# A minibinder for the strand and helix face of a DUF6898 protein

The binder covers a patch of a DUF6898 domain-containing protein from Parvibaculaceae, where β-strands, their adjoining loops and a helical stretch meet. Tyrosine, valine and isoleucine side chains offer packing surface, bordered by lysines, arginines and aspartates. All structures and binding effects described here are predictions, as none of these binders has been made or tested.

Target sequence: MVGSRKPSGNASTERVYFEFVPRGAYVKVSAVHEGTGTEVSIVGDARVTEADLKRIALRKLEKALADLPKKRR

Starting minibinder, 78 residues: DEEELFEKYGFSVIRIEDDYVVHIGSKDYASAPYSLAISKDKNDADFTLIDSKGNILFTIDAKKKDYEKILELIKKAV

The two are predicted to dock like this:
């Protein structure tokens, strides 16, 4: 069962792409999991560091990935 | 309707596509002691409270039915 072991180290399924789109004092941050095509987005204050914004977006993406199989194995 | 809910609690609301940023304590971005970033998904939203220096104080995810409860808690905390 390939999907039963995380993180299995399969590089092609572990890529995450980030996109930052400025909206004046705010920024829209998108995170896309390449292997599944799952995309989430967050909005943040432009004063927040890029690293913190990525962390928030990645956390949301991880929750979305966990829900993909409707909480089956 | 969500904007009306946020304004009920005294928050100034800026809509960014399907998401919101809410200024707490001032309508002026530079003067607001806090901002609340609300990042929506289909059934959930992440609420991130951010101080005037850009520090993240906390992040809470909530379902739409719980938005008002979360906003009440945030209003009491600030």
């Amino acid at each position: 069962m390939v999907g039963s072991r995380k993180p299995s180290g399969n590089a092609s399924t572990e890529r995450v792409y980030f996109e930052f789109v400025p909206r004046g004092a705010y920024v829209k941050v998108s995170a896309v999991h390449e292997g599944t095509g799952t995309e989430v987005s967050i909005v943040g204050d432009a004063r927040v560091t890029e690293a913190d914004l990525k962390r928030i977006a990645l956390r949301k993406l991880e929750k979305a990935l966990a829900d993909l199989p409707k909480k089956r194995r | 309707d969500e904007e009306e809910l946020f304004e009920k609690y005294g928050f100034s609301v800026i809509r960014i596509e399907d998401d919101y940023v809410v200024h707490i304590g001032s309508k002026d971005y530079a003067s607001a002691p806090y901002s609340l970033a609300i990042s929506k998904d289909k059934n959930d939203a992440d609420f991130t409270l951010i101080d005037s220096k850009g520090n993240i104080l906390f992040t809470i995810d909530a379902k739409k039915k719980d938005y008002e409860k979360i906003l009440e808690l945030i209003k009491k905390a600030v």

Each candidate is compared with the parent sequence, meaning the best design up to that point. Changes are always to the binder.

## Around target D45 and R47

The first candidate, Y29Q + D61F, is superior to the starting design by the score. In a binder loop, Y29 packs against target A25, Y26, D45 and R47 and hydrogen-bonds to the last two. The slimmer glutamine keeps the D45 bond and R47 packing, and adds a bond to the A25 backbone. On strand 5, F61 replaces a salt bridge to target K63 with packing, plausibly along the lysine's hydrocarbon stem. Binder D41 also gains a salt bridge to target K60, while binder S35 and K40 lose hydrogen bonds. Neither change can be credited alone, and both carry forward.

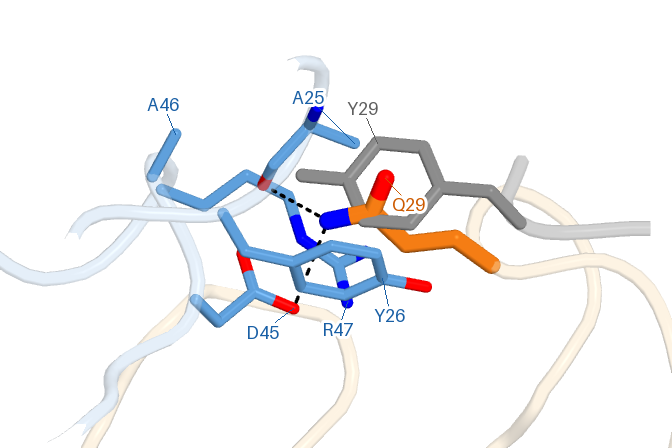
Y29Q near target A25, Y26, D45 and R47, with the old side chain gray, the new one orange and target residues blue. Only one of the repeated predictions is pictured each time, with dashes for its possible hydrogen bonds; the discussion ignores those that don't recur across predictions.

E17D + V21L + S35G is inferior by the score. The shortened loop acid loses its salt bridges to target R23 and K28. On strand 2, leucine keeps target Y26 but exchanges V43 for A25 and D45, while position 35 stays marginal. Binder I14 and H23 lose packing and a hydrogen bond, respectively, with Y26, suggesting a shift that new loop contacts to R47 do not offset.

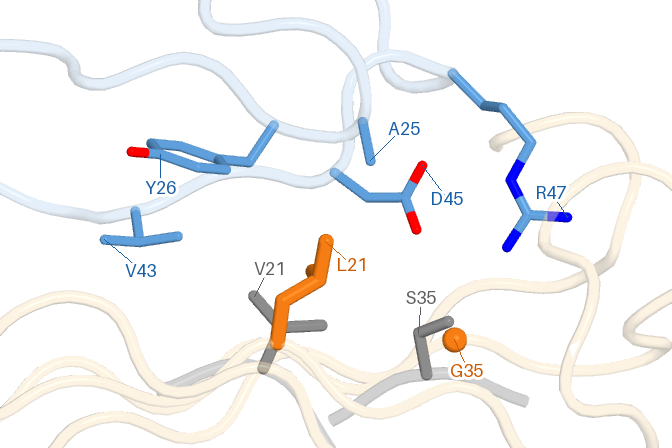
V21L and S35G with target A25, Y26, V43, D45 and R47.

## The strand surface and its neighbours

With I14M + D19E, the score is far inferior, and no reliable complex is predicted. In the parent sequence, I14 rests on target Y26 from strand 1, while D19 on strand 2 pairs with target K28 and packs on V43. Both replacements are longer and more flexible, which may suit this close fit poorly.

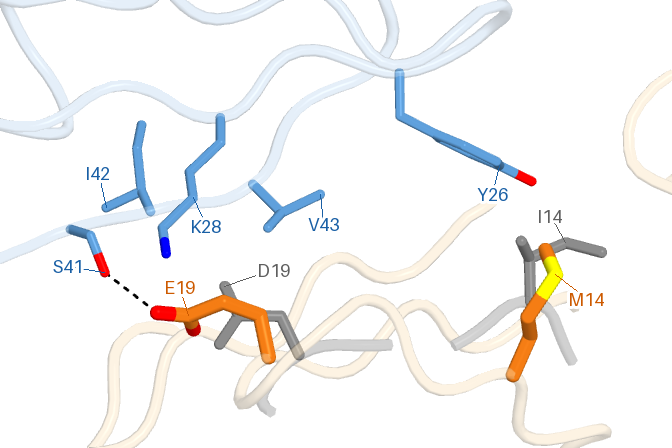
D19E and I14M with target Y26, K28, S41, I42 and V43.

D46E + I50M, both on strand 4, scores as inferior. Glutamate gives up the salt bridge from D46 to target K63 and only grazes the helix, although binder D44 takes over that partner. Methionine retains the isoleucine's packing on target D45 and V48 and also reaches G44. Wider contact does not make this pair an improvement.

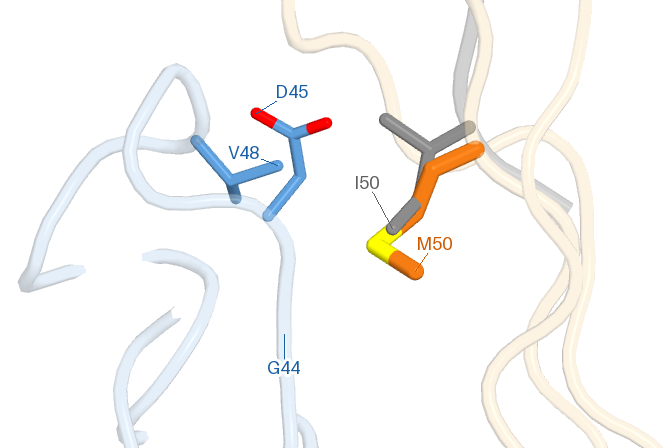
I50M beside target G44, D45 and V48.

I16F + F61K is far inferior by the score. The binder cannot be placed with confidence. Its I16 normally packs on target R23, Y26 and V43, where a ring may be too bulky. Lysine at 61 would put a positive charge where phenylalanine lies against target K63. Either could contribute.

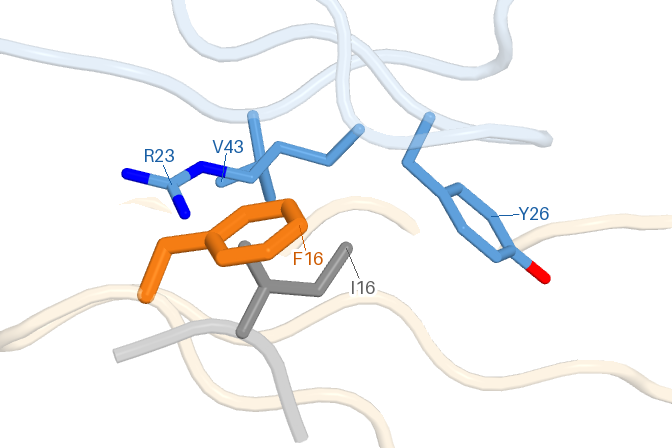
I16F among target R23, Y26 and V43.

The score rates D19Y + H23N + S52G far inferior. Again, the binding mode is unresolved. Tyrosine removes the charge that pairs with target K28, and asparagine replaces a histidine that both packs on and hydrogen-bonds to target Y26. Glycine could loosen the loop whose backbone bonds to target R47.

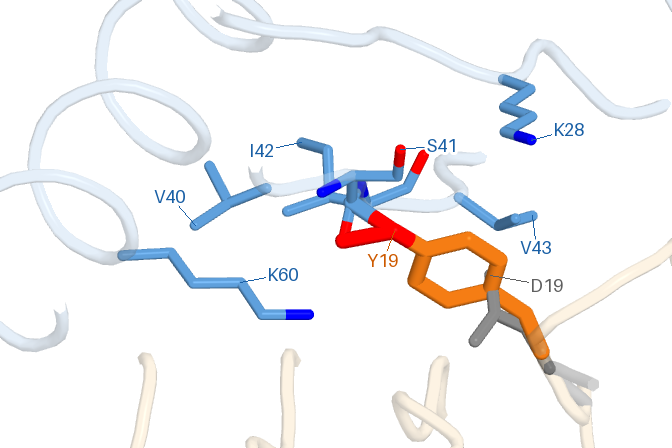
D19Y with target K28, V40, S41, I42, V43 and K60.

I16F + Y20F comes out far inferior by the score. F16 keeps target R23 and V43 but leaves Y26 for K28, and position 20 only brushes V43 with either ring. The salt bridge from binder D19 to K28 disappears, as does binder A37's packing on V43. Both candidates carrying I16F fare badly, which suggests crowding, though neither isolates it.

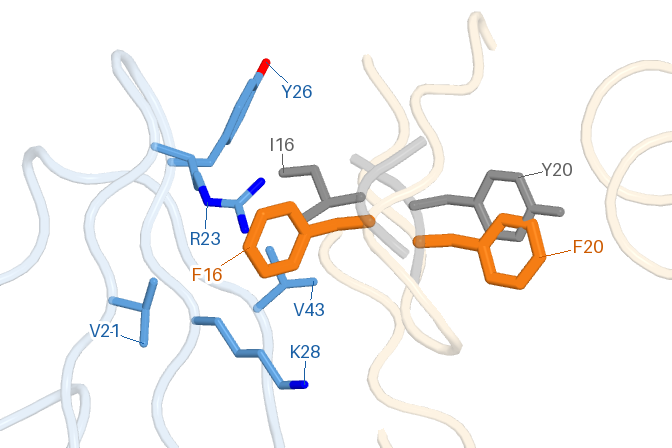
I16F and Y20F near target V21, R23, Y26, K28 and V43.

## From target V43 through the R47 loop

Q29E + D46E + I50V is inferior to the parent sequence by the score. E29 loses the glutamine's hydrogen bonds to target A25 and D45 and its packing on R47. A carboxylate cannot donate those bonds and may be repelled by D45. E46 switches its salt bridge from target K63 to R59, and V50 preserves the packing on D45 and V48. Binder D41 also loses its pairing with target K60.

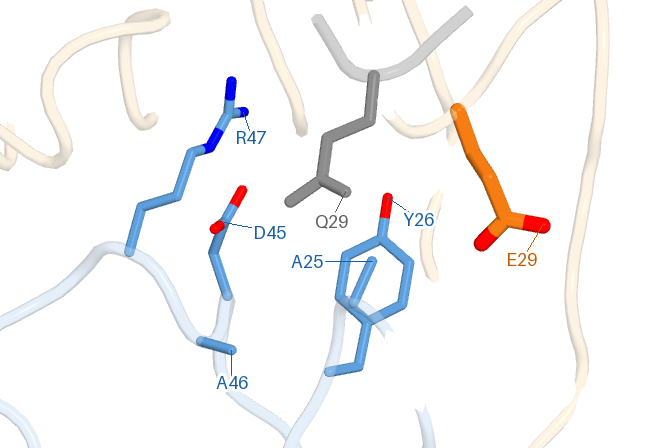
Q29E beside target A25, Y26, D45, A46 and R47.

For I16V + A37M + T59V, the score is inferior. V16 keeps the isoleucine's three partners, and V59 loses a faint contact with target I56. On strand 3, A37 sits against target V43, whereas methionine extends to G44, D45 and V48 instead. Binder D19 and D41 both lose their salt bridges, perhaps because the larger side chain displaces the sheet.

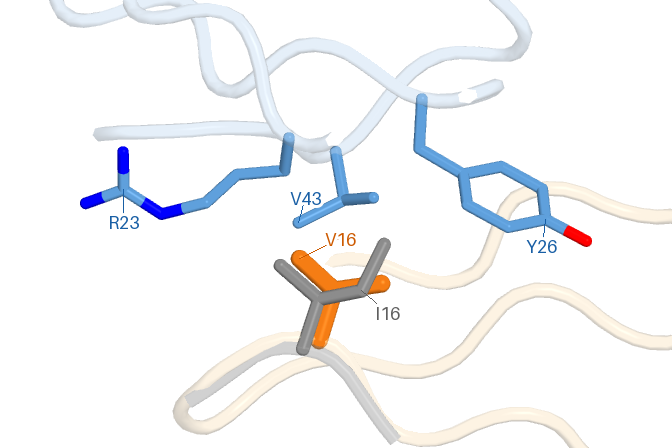
I16V with target R23, Y26 and V43.

S35V + S52N is superior by the score. Position 35 still only skims target D45 and R47, position 52 keeps its backbone bond to R47, and binder I16 loses contact with target V43. These contacts do not explain the gain, although valine's preference for strands might steady the binder. Both changes enter the parent sequence.

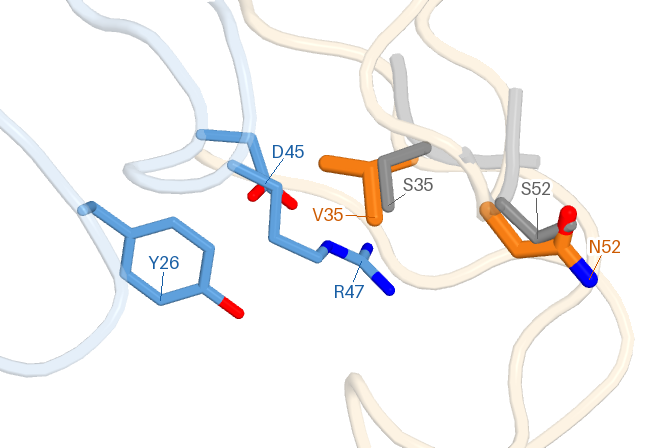
S35V and S52N near target Y26, D45 and R47.

I38L + G54A scores as far inferior. Position 38 remains marginal to target V43, while the added methyl at loop position 54 packs on target R47 and V48. Binder Q29 loses its packing on R47, and I14 loses target Y26. The loop may need glycine's small size or backbone freedom, but the strand change could also be responsible.

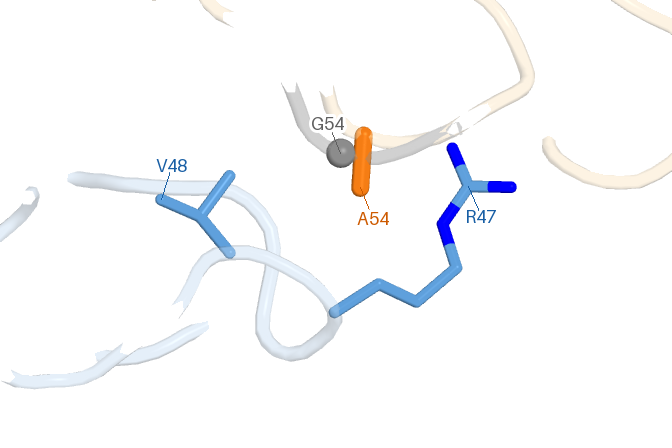
G54A against target R47 and V48.

## Target Y26 and the charged rim

By the score, H23Y + D46S is far inferior. No dependable bound arrangement emerges. Tyrosine may be too large to reproduce the histidine's hydrogen bond and packing with target Y26. D46 only grazes target K60 in this parent sequence, but serine removes a negative charge near a basic helix.

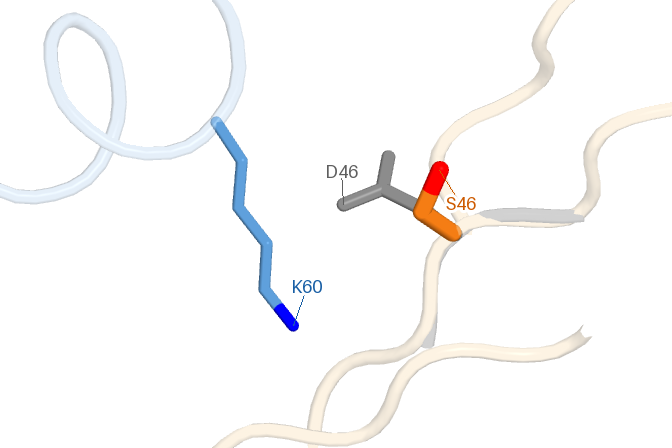
D46S near target K60, with the variant laid onto the earlier design's pose.

E17D + D44S + K63L proves superior by the score, and all three changes are kept. Here D17 preserves both salt bridges to target R23 and K28, so its earlier loss of contact probably depended on the accompanying changes. Binder positions 44 and 63 have no lasting target contact before or after, leaving the gain unexplained by the contacts.

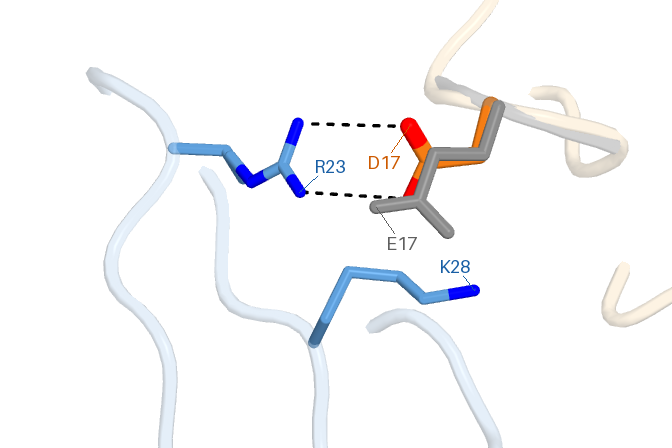
E17D with target R23 and K28.

E7R + V13F receives an inferior score. Neither position, in helix 1 and strand 1 respectively, engages the target steadily with either side chain. An effect on the binder's fold or overall charge is possible, but the interface offers no explanation.

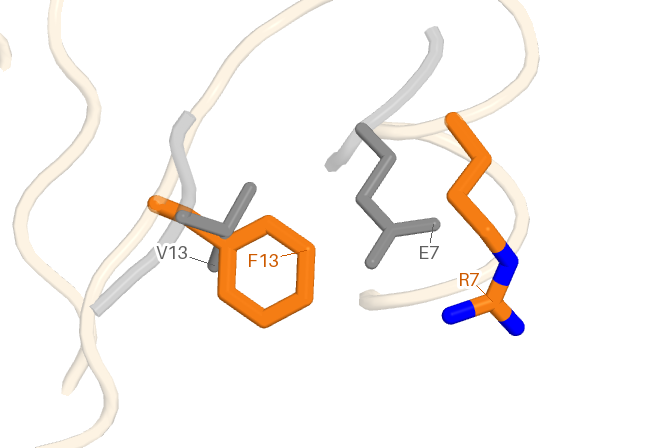
E7R and V13F, with no target residue close enough to draw.

V35F + A37K is far inferior by the score. The prediction settles on no trustworthy complex. Both changes add bulk to strand 3, where V35 lies at the edge of target D45 and R47 and A37 meets V43. A charged lysine would be a poor match for that valine.

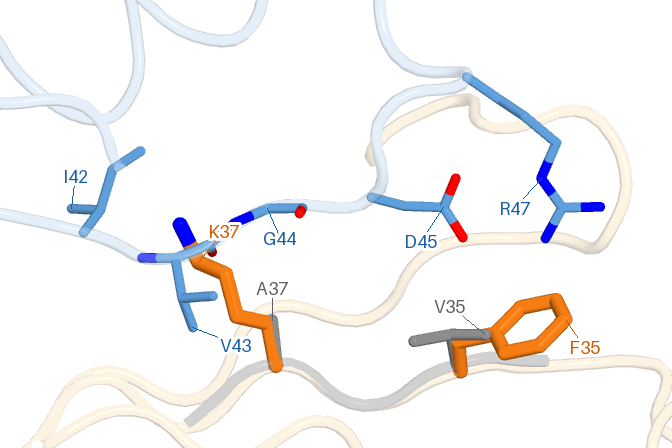
A37K and V35F by target I42, V43, G44, D45 and R47, with the variant laid onto the earlier design's pose.

The score for D41N + F61Y is inferior. Asparagine reduces the loop's salt bridge with target K60 to a neutral hydrogen bond, while tyrosine still packs on target K63. The lost charge is the more visible explanation, though the added hydroxyl is not tested separately.

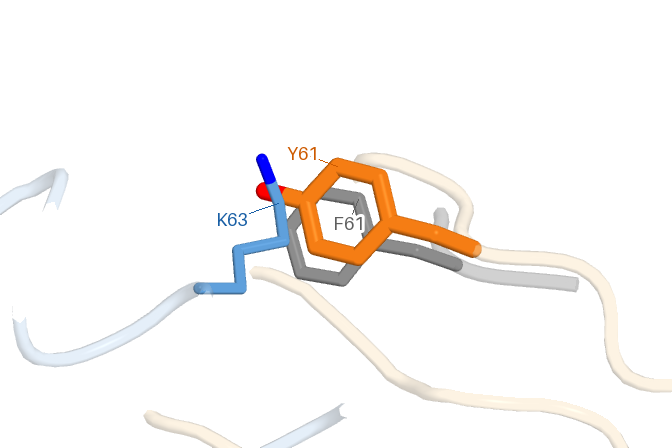
F61Y beside target K63.

## The whole interface

The best design carries E17D + Y29Q + S35V + D44S + S52N + D61F + K63L. It is far superior to the start by the score, and its interface is confidently predicted.

Final sequence: DEEELFEKYGFSVIRIDDDYVVHIGSKDQASAPYVLAISKDKNSADFTLIDNKGNILFTIFALKKDYEKILELIKKAV

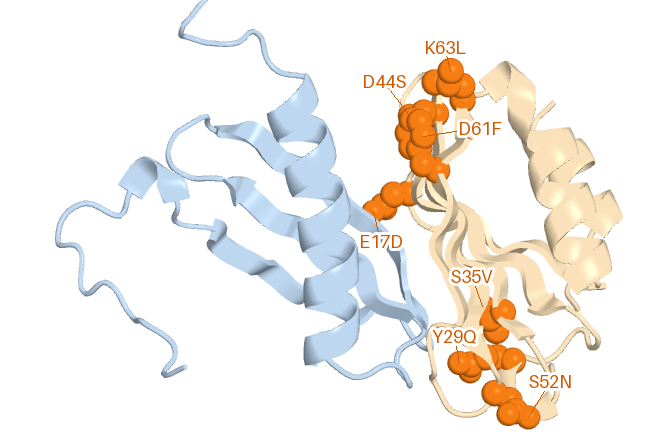
The final complex, with the target pale blue, the binder pale orange and side chains that differ from the start shown as orange spheres.

The predictions favor compact aliphatic side chains against target Y26 and V43, supplied by binder I14, I16, V21 and A37, with H23 hydrogen-bonding to Y26. Binder S39 bonds to the V43 backbone, and binder I50 and I56 cover target V48.

Around that core, the models prefer acids facing basic residues: binder D17 for target R23 and K28, D19 for K28, and D41 and D46 for K60. They also favor neutral Q29 beside target D45 and R47, a backbone bond from position 52 to R47, and F61 against target K63.

The predictions argue against extra bulk at binder positions 16, 19, 21, 23, 37 and 54, an acid at 29, a lysine at 61 and neutralizing D41. Because every candidate combines changes, these preferences are inferences, and are best supported where several candidates agree, as at 16, 19, 23 and 37.